# Side-chain substitutions in a nanobody against ribosomal protein eL31

The site posed a problem of mixed chemistry: apolar side chains lay among acidic and basic ones, across strands, helices and loops. A binder had to cover the former without burying the latter unpaired. The target was large ribosomal subunit protein eL31 from Methanosarcinales, and the binder a 123-residue nanobody. All structures and outcomes here came from prediction, not from laboratory measurement.

Target sequence: MVEAGEEHVYIIPLRGVKFVPRWLRSKRAVKEVFKFLEQHTKTDKTQIRLDTAISEKIWERGSQKPPSKIRIRTMKFEDGMLEAELASE

Starting nanobody: QVKLEESGGGSVQAGGSLRLSCAASGHTGSILSMGWFRQVPGKEREGVARIRTSSGSTWYADSVRDRFTISQDNAKNTVYLQMNSLKLEDTAIYYCTLAIPDEDDPLMYPRVWGQGTQVTVSS

Numbering ran sequentially along each chain, without an antibody scheme. Every substitution was made in the binder, and each mutant was built on and compared with the incumbent, the best design up to that point.

## Ile51Leu and Ser57Arg

In CDR2, Ile51 grazed target Phe77, while Ser57 lay against target Phe77 and Glu78 and hydrogen-bonded to the Asp79 backbone. What followed from Ile51Leu and Ser57Arg was a predicted impairment of binding. The mutant could not be placed reliably, so neither substitution could be singled out. The starting design remained the incumbent.

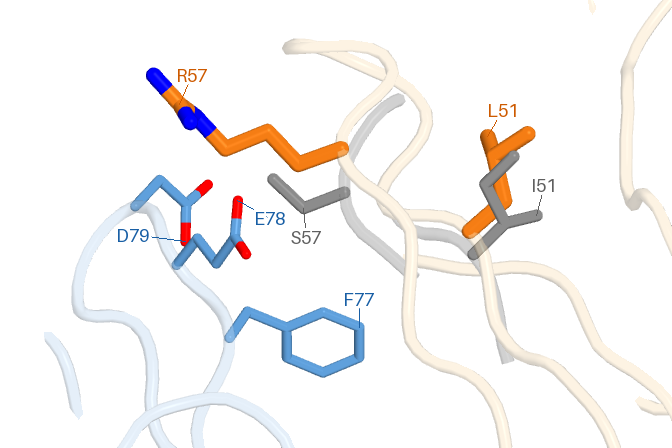
Ser57Arg and Ile51Leu near target Phe77, Glu78 and Asp79, with old side chains gray, new ones orange and target residues blue. Only one of the repeated predictions is pictured each time, with dashes for its possible hydrogen bonds; a bond that most other predictions lack is treated as absent in the text.

## Ser33Ile and Tyr109Lys

Ser33 (CDR1) hydrogen-bonded to target Glu83. Tyr109 (CDR3) rested against target Arg49, Leu50, Asp51 and Glu83, paired its backbone with Leu50 and Thr52, and hydrogen-bonded to the Ala84 backbone. Ser33Ile with Tyr109Lys lowered predicted affinity and was dropped. No dependable pose emerged; losing either hydroxyl, or the ring, might have been responsible.

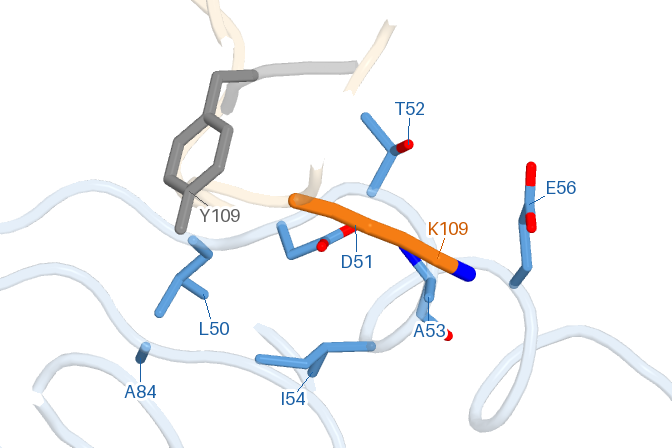
Tyr109Lys laid onto the earlier design's pose, near target Leu50, Asp51, Thr52 and Ala84.

## Arg50Tyr and Arg52Ile

Both CDR2 arginines touched target Phe77. Arg50 also met target Met75 and formed salt bridges with Glu83 and Glu85; Arg52 met Met81 and paired with Asp79. For the Arg50Tyr/Arg52Ile mutant, predicted binding deteriorated, and the incumbent stood. The pose was uncertain, but removing both positive charges plausibly left this acidic patch poorly compensated.

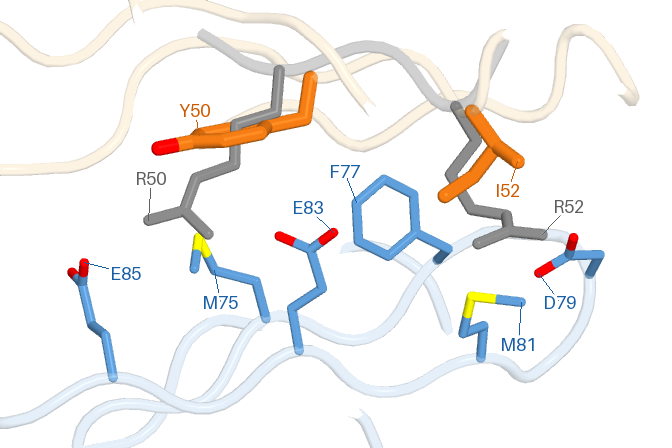
Arg50Tyr and Arg52Ile near target Met75, Phe77, Asp79, Glu83 and Glu85.

## Ser57Val and Met108Phe

Ser57 bordered target Phe77 to Asp79, and Met108 (CDR3) touched target Leu50 and Thr52. With Ser57Val and Met108Phe, computed affinity increased, and this mutant became the incumbent. Val57 exchanged the hydrogen bond to target Asp79 for close contact, while Phe108 additionally reached target Phe34 and Ser55. Binder Glu44 gained a salt bridge with target Arg73. Fuller apolar coverage may have helped, although the substitutions were not separated here.

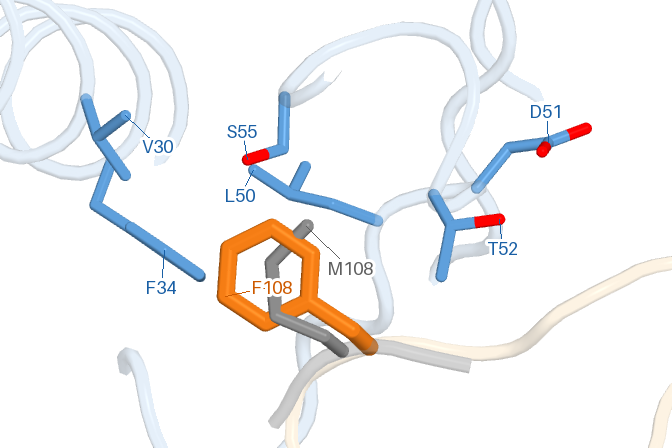
Met108Phe among target Val30, Phe34, Leu50, Thr52 and Ser55.

## Val57Gly

Val57 lay against target Phe77, Glu78 and Asp79. Relative to the incumbent, Val57Gly lowered modelled affinity and was not kept. Glycine only brushed target Phe77 and Glu78, suggesting that the valine's contacts were useful in this particular background.

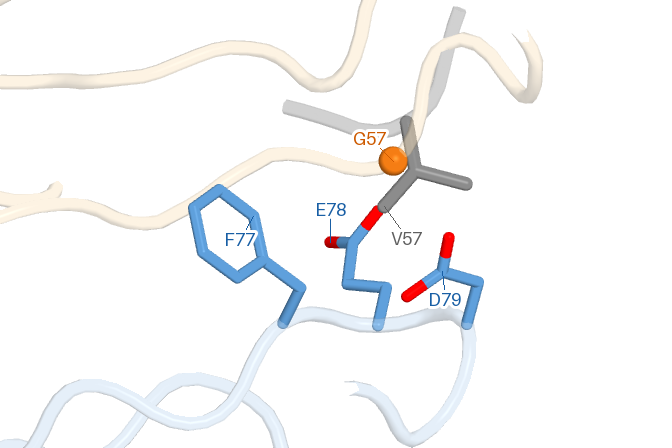
Val57Gly beside target Phe77, Glu78 and Asp79.

## Arg52Tyr and Ser55Asn

Binder Arg52 and Ser55 both engaged target Asp79, by a salt bridge and a hydrogen bond respectively. Adding Arg52Tyr and Ser55Asn was expected to make binding much weaker, so the pair was discarded. The complex was poorly defined, perhaps because both partners of that carboxylate had changed at once.

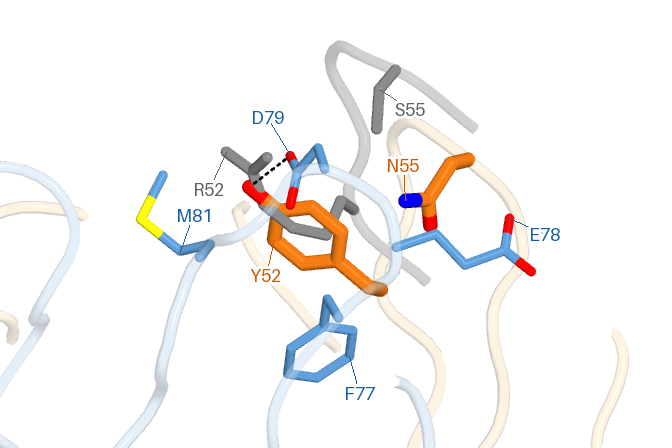
Arg52Tyr and Ser55Asn near target Phe77, Glu78, Asp79 and Met81.

## Gly29Tyr

Gly29 (CDR1) had no consistent contact with the target. Gly29Tyr led to a predicted impairment and was set aside. The tyrosine made no lasting contact either. Binder Glu44 gained a salt bridge with target Arg71, but binder Val57 lost target Asp79, and binder Tyr109 lost target Asp51 and Ala84. An indirect effect through loop shape was possible.

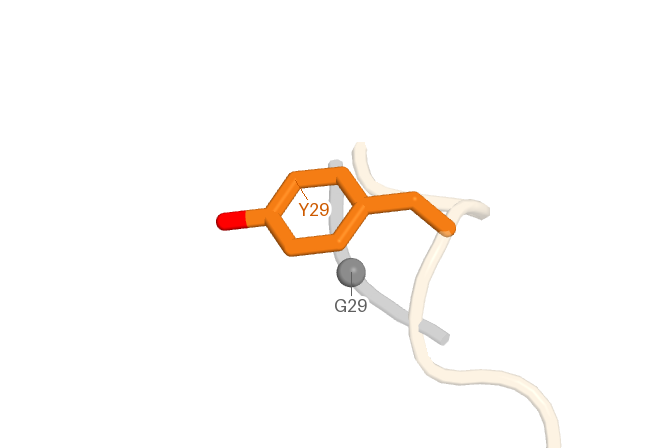
Gly29Tyr, with the old binder laid onto the new pose and no target residue close enough to draw.

## Pro101Leu

Pro101 (CDR3) made no persistent target contact. Pro101Leu sharply lowered predicted affinity, and the incumbent was retained. No reliable pose resulted. Proline restricts its backbone, so it may have been holding CDR3 in shape.

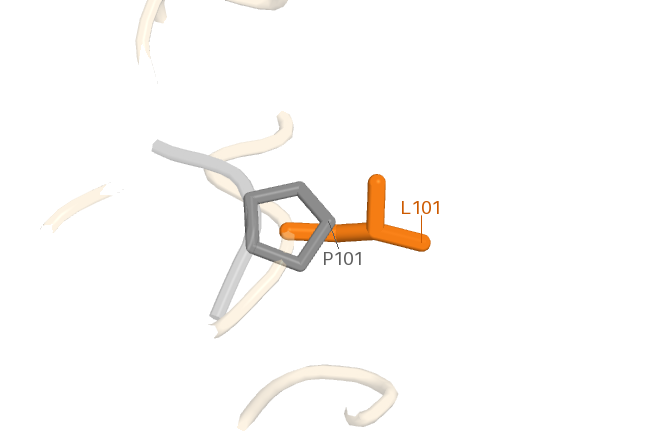
Pro101Leu, with no target residue close enough to draw.

## Phe108Val and Tyr109His

Phe108 covered target Phe34, Leu50, Thr52 and Ser55, and Tyr109 lay along target Arg49 to Thr52. For the Phe108Val/Tyr109His mutant, modelled binding deteriorated greatly, and it was abandoned. Its placement was uncertain; shrinking both neighbors probably removed much of the surface that CDR3 offered.

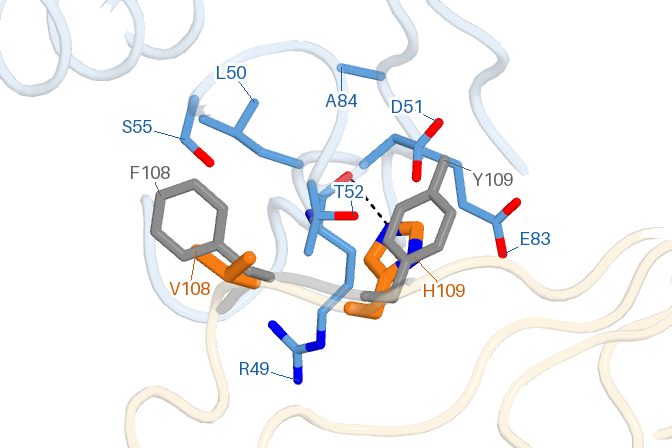
Tyr109His and Phe108Val near target Arg49, Leu50, Asp51, Thr52 and Glu83.

## Leu32Asp and Pro110Glu

Leu32 (CDR1) touched target Arg49 and Glu83, and Pro110 (CDR3) touched target Thr52. With Leu32Asp and Pro110Glu, computed affinity increased greatly, giving a new incumbent. Asp32 only skimmed target Arg49, and Glu110 kept the Thr52 contact. These contacts did not explain the gain, which could not be assigned to either substitution.

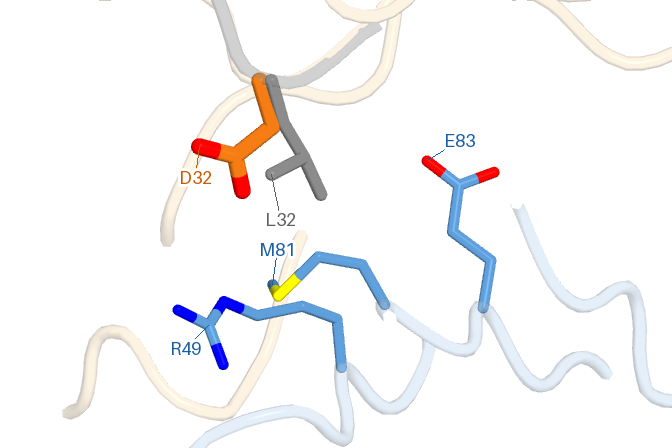
Leu32Asp near target Arg49, Met81 and Glu83.

## Phe108Leu

Phe108 spanned target Phe34, Leu50, Thr52 and Ser55. Relative to the incumbent, Phe108Leu lowered predicted affinity, so phenylalanine stayed. Leucine reached only target Leu50 and Thr52. Binder Pro106 and Leu107 lost backbone hydrogen bonds to target Arg49 and Leu50, and charge pairings shifted elsewhere. The larger ring apparently filled this apolar patch better and steadied the loop.

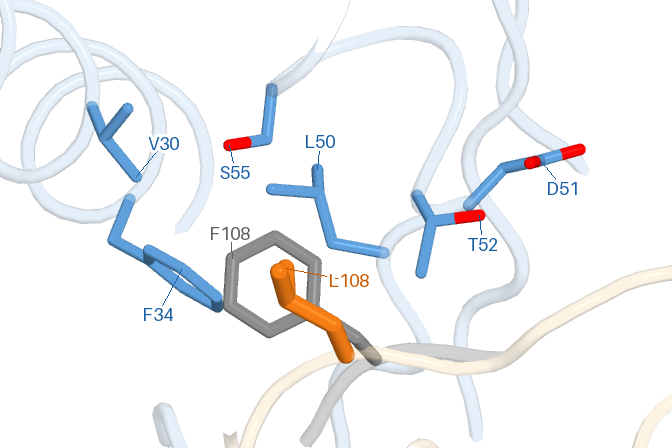
Phe108Leu among target Val30, Phe34, Leu50, Thr52 and Ser55.

## Arg52Trp and Leu107Arg

Arg52 touched target Phe77 and Met81 and paired with Asp79. Leu107 (CDR3) met target Phe34 and Lys45 and bonded to the Leu50 backbone. Adding Arg52Trp and Leu107Arg was expected to weaken binding, and neither was retained. Trp52 added contact with target Glu83 but lacked the salt bridge. Arg107 kept its other contacts but left target Lys45, possibly through charge repulsion.

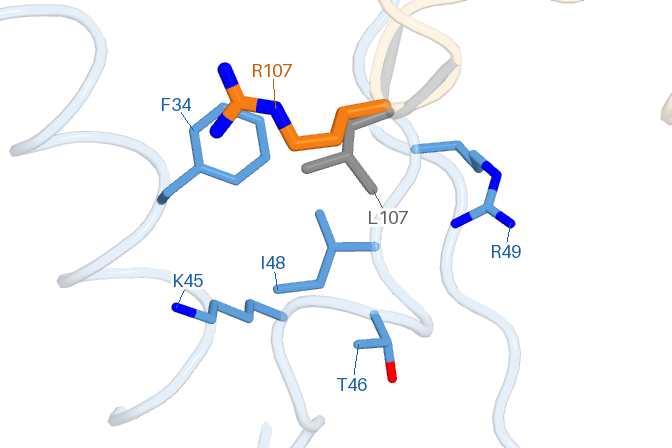
Leu107Arg near target Phe34, Lys45, Thr46 and Arg49.

## Arg52Phe

Arg52 combined contact with target Phe77 and Met81 with a salt bridge to Asp79. What followed from Arg52Phe was a large predicted impairment, so arginine stayed. The ring preserved the apolar contacts but not the salt bridge, and binder Arg111 lost its pairing with target Glu85. The missing charge, an awkwardly rigid ring, or both may have been responsible.

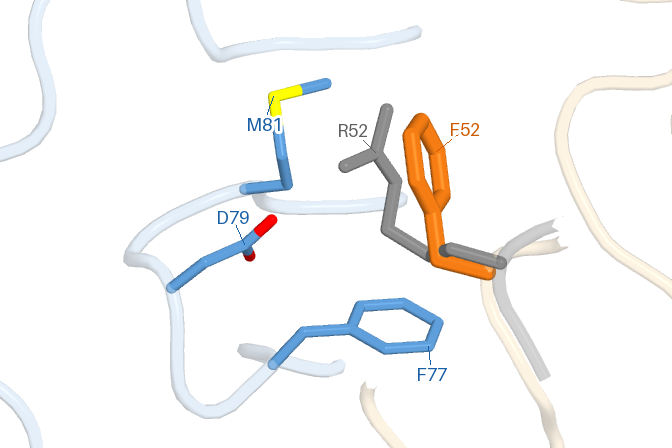
Arg52Phe beside target Phe77, Asp79 and Met81.

## Val57Gly with Asp32 and Glu110 present

Val57 still rested on target Phe77, Glu78 and Asp79. In this background, Val57Gly raised predicted affinity and was carried forward. Glycine only grazed those residues, but binder Ser55 gained close contact with target Asp79. Binder Arg52 acquired a salt bridge to target Glu83 while nearing the like-charged Arg49, and binder Arg111 lost target Glu85. CDR2 may have settled differently; the reversal showed that this substitution depended on context.

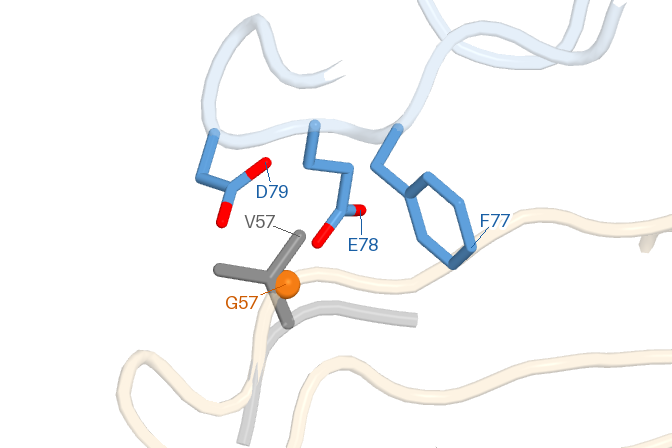
Val57Gly next to target Phe77, Glu78 and Asp79.

## Arg52Phe and Tyr109Lys

Arg52 now paired with target Asp79 and Glu83, while Tyr109 lay along target Arg49 to Thr52 and bonded to the Ala84 backbone. For the Arg52Phe/Tyr109Lys mutant, predicted binding deteriorated greatly, leaving the incumbent in place. Phe52 formed no salt bridges. Lys109 kept the backbone pairing and gained a salt bridge with target Asp51, but lost Ala84. The new charge pair apparently could not offset the losses.

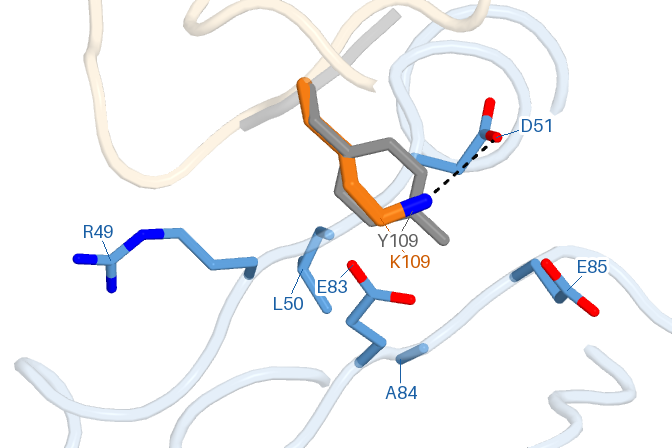
Tyr109Lys near target Arg49, Asp51, Glu83 and Ala84.

## Ser33Tyr and Tyr109Phe

Ser33 hydrogen-bonded to target Glu83, and Tyr109 to the target Ala84 backbone. With Ser33Tyr and Tyr109Phe, computed affinity decreased greatly, and the mutant was dropped. Both bonds disappeared. Tyr33 pressed against target Phe77 and Glu83, Phe109 no longer touched Glu83, and binder Arg50 and Arg111 lost their salt bridges to it. Disruption around this glutamate was a likely cause.

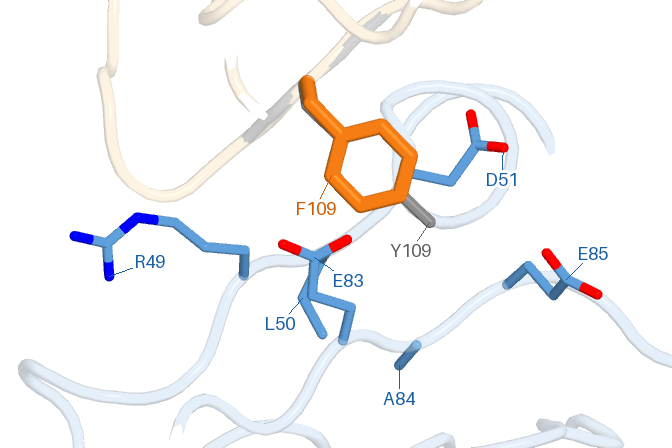
Tyr109Phe near target Arg49, Asp51, Glu83 and Ala84.

## Arg52Ile and Trp59Glu

Arg52 bridged target Asp79 and Glu83. Trp59 (CDR2) covered target Gly5, Glu7, Met75 and Phe77 and hydrogen-bonded to the Gly5 and Glu6 backbone. Relative to the incumbent, Arg52Ile with Trp59Glu lowered modelled affinity and was not adopted. Ile52 kept only target Phe77 and Met81, while Glu59 lost the hydrogen bonds and target Glu7. A carboxylate probably suited these apolar and acidic surroundings poorly, though its effect was not isolated.

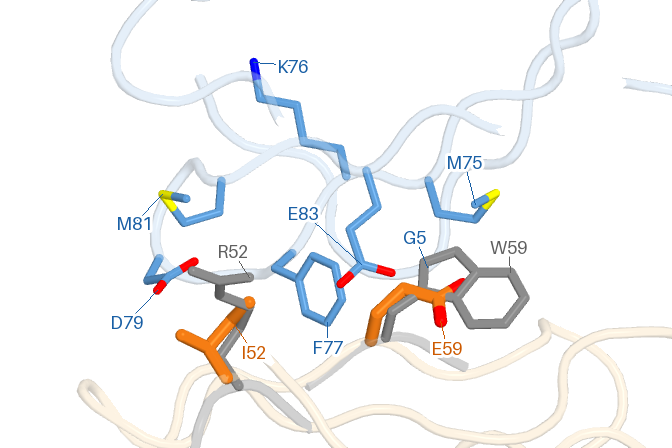
Trp59Glu and Arg52Ile near target Gly5, Met75, Phe77, Asp79 and Glu83.

## Arg52Leu and Glu110Asn

Arg52 paired with target Asp79 and Glu83, and Glu110 touched target Thr52. Adding Arg52Leu and Glu110Asn was expected to leave binding about the same, and the incumbent stayed. Leu52 kept target Phe77 and Met81, giving up the salt bridges but also the repulsion from Arg49. Asn110 gained a hydrogen bond to target Thr52. Gains and losses may have cancelled, so the charge at binder position 52 did not appear indispensable.

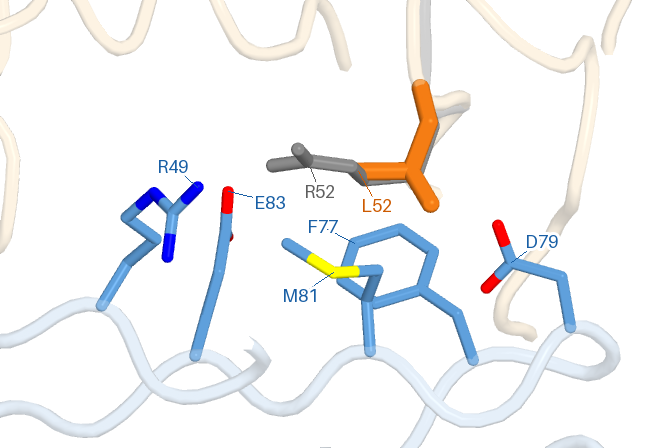
Arg52Leu near target Arg49, Phe77, Asp79, Met81 and Glu83.

## Ser33Tyr and Thr58Ala

Ser33 hydrogen-bonded to target Glu83, and Thr58 (CDR2) to target Glu78 through backbone and side chain. Ser33Tyr with Thr58Ala brought a large predicted impairment and was discarded. Tyr33 touched target Glu83 without bonding, and Ala58 only brushed target Phe77 and Glu78. Binder Arg50 again lost target Glu83, as in the other Ser33Tyr mutant, suggesting crowding by the tyrosine, although Thr58Ala may also have contributed.

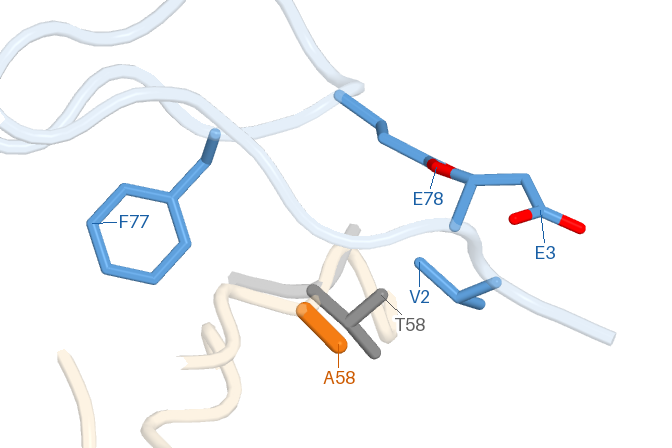
Thr58Ala near target Val2, Glu3, Phe77 and Glu78.

## The resulting design and what the site favored

The best design carried Leu32Asp, Ser57Gly, Met108Phe and Pro110Glu. It was predicted to bind far better than the starting nanobody, with a confidently modelled interface.

Final sequence: QVKLEESGGGSVQAGGSLRLSCAASGHTGSIDSMGWFRQVPGKEREGVARIRTSSGGTWYADSVRDRFTISQDNAKNTVYLQMNSLKLEDTAIYYCTLAIPDEDDPLFYERVWGQGTQVTVSS

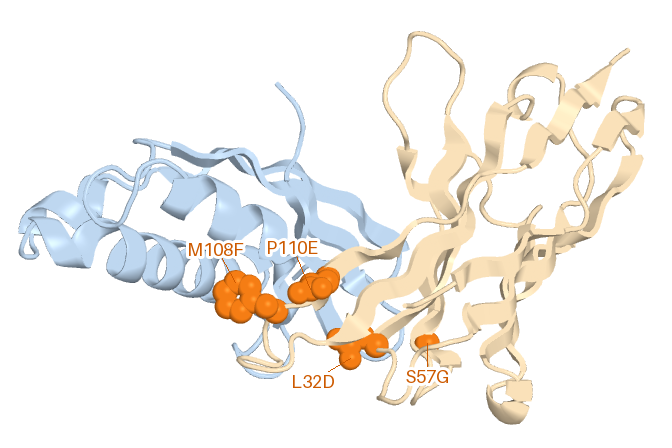
The final complex, with the target pale blue, the binder pale orange and side chains differing from the start as orange spheres.

In CDR3, the predictions favored backbone pairing with target Leu50 and Thr52, flanked by Leu107 against target Phe34, an aromatic ring at 108, and a tyrosine at 109 able to reach the target Ala84 backbone. Facing the acidic patch of target Glu78, Asp79, Glu83 and Glu85, they favored binder Arg50 and Arg52 and the small hydroxyl residues Ser33, Ser55 and Thr58, with Trp59 covering target Met75 and Phe77. Much of this evidence came from paired substitutions. Binder Asp32 and Glu110 were favored together, and Gly57 only once they were present.

The predictions argued against aromatic rings at binder position 52, although leucine was tolerated there alongside Asn110. They also disfavored bulk at 33, smaller aliphatic residues at 108, and replacing Gly29 or Pro101, which mattered despite having no lasting contact with the target.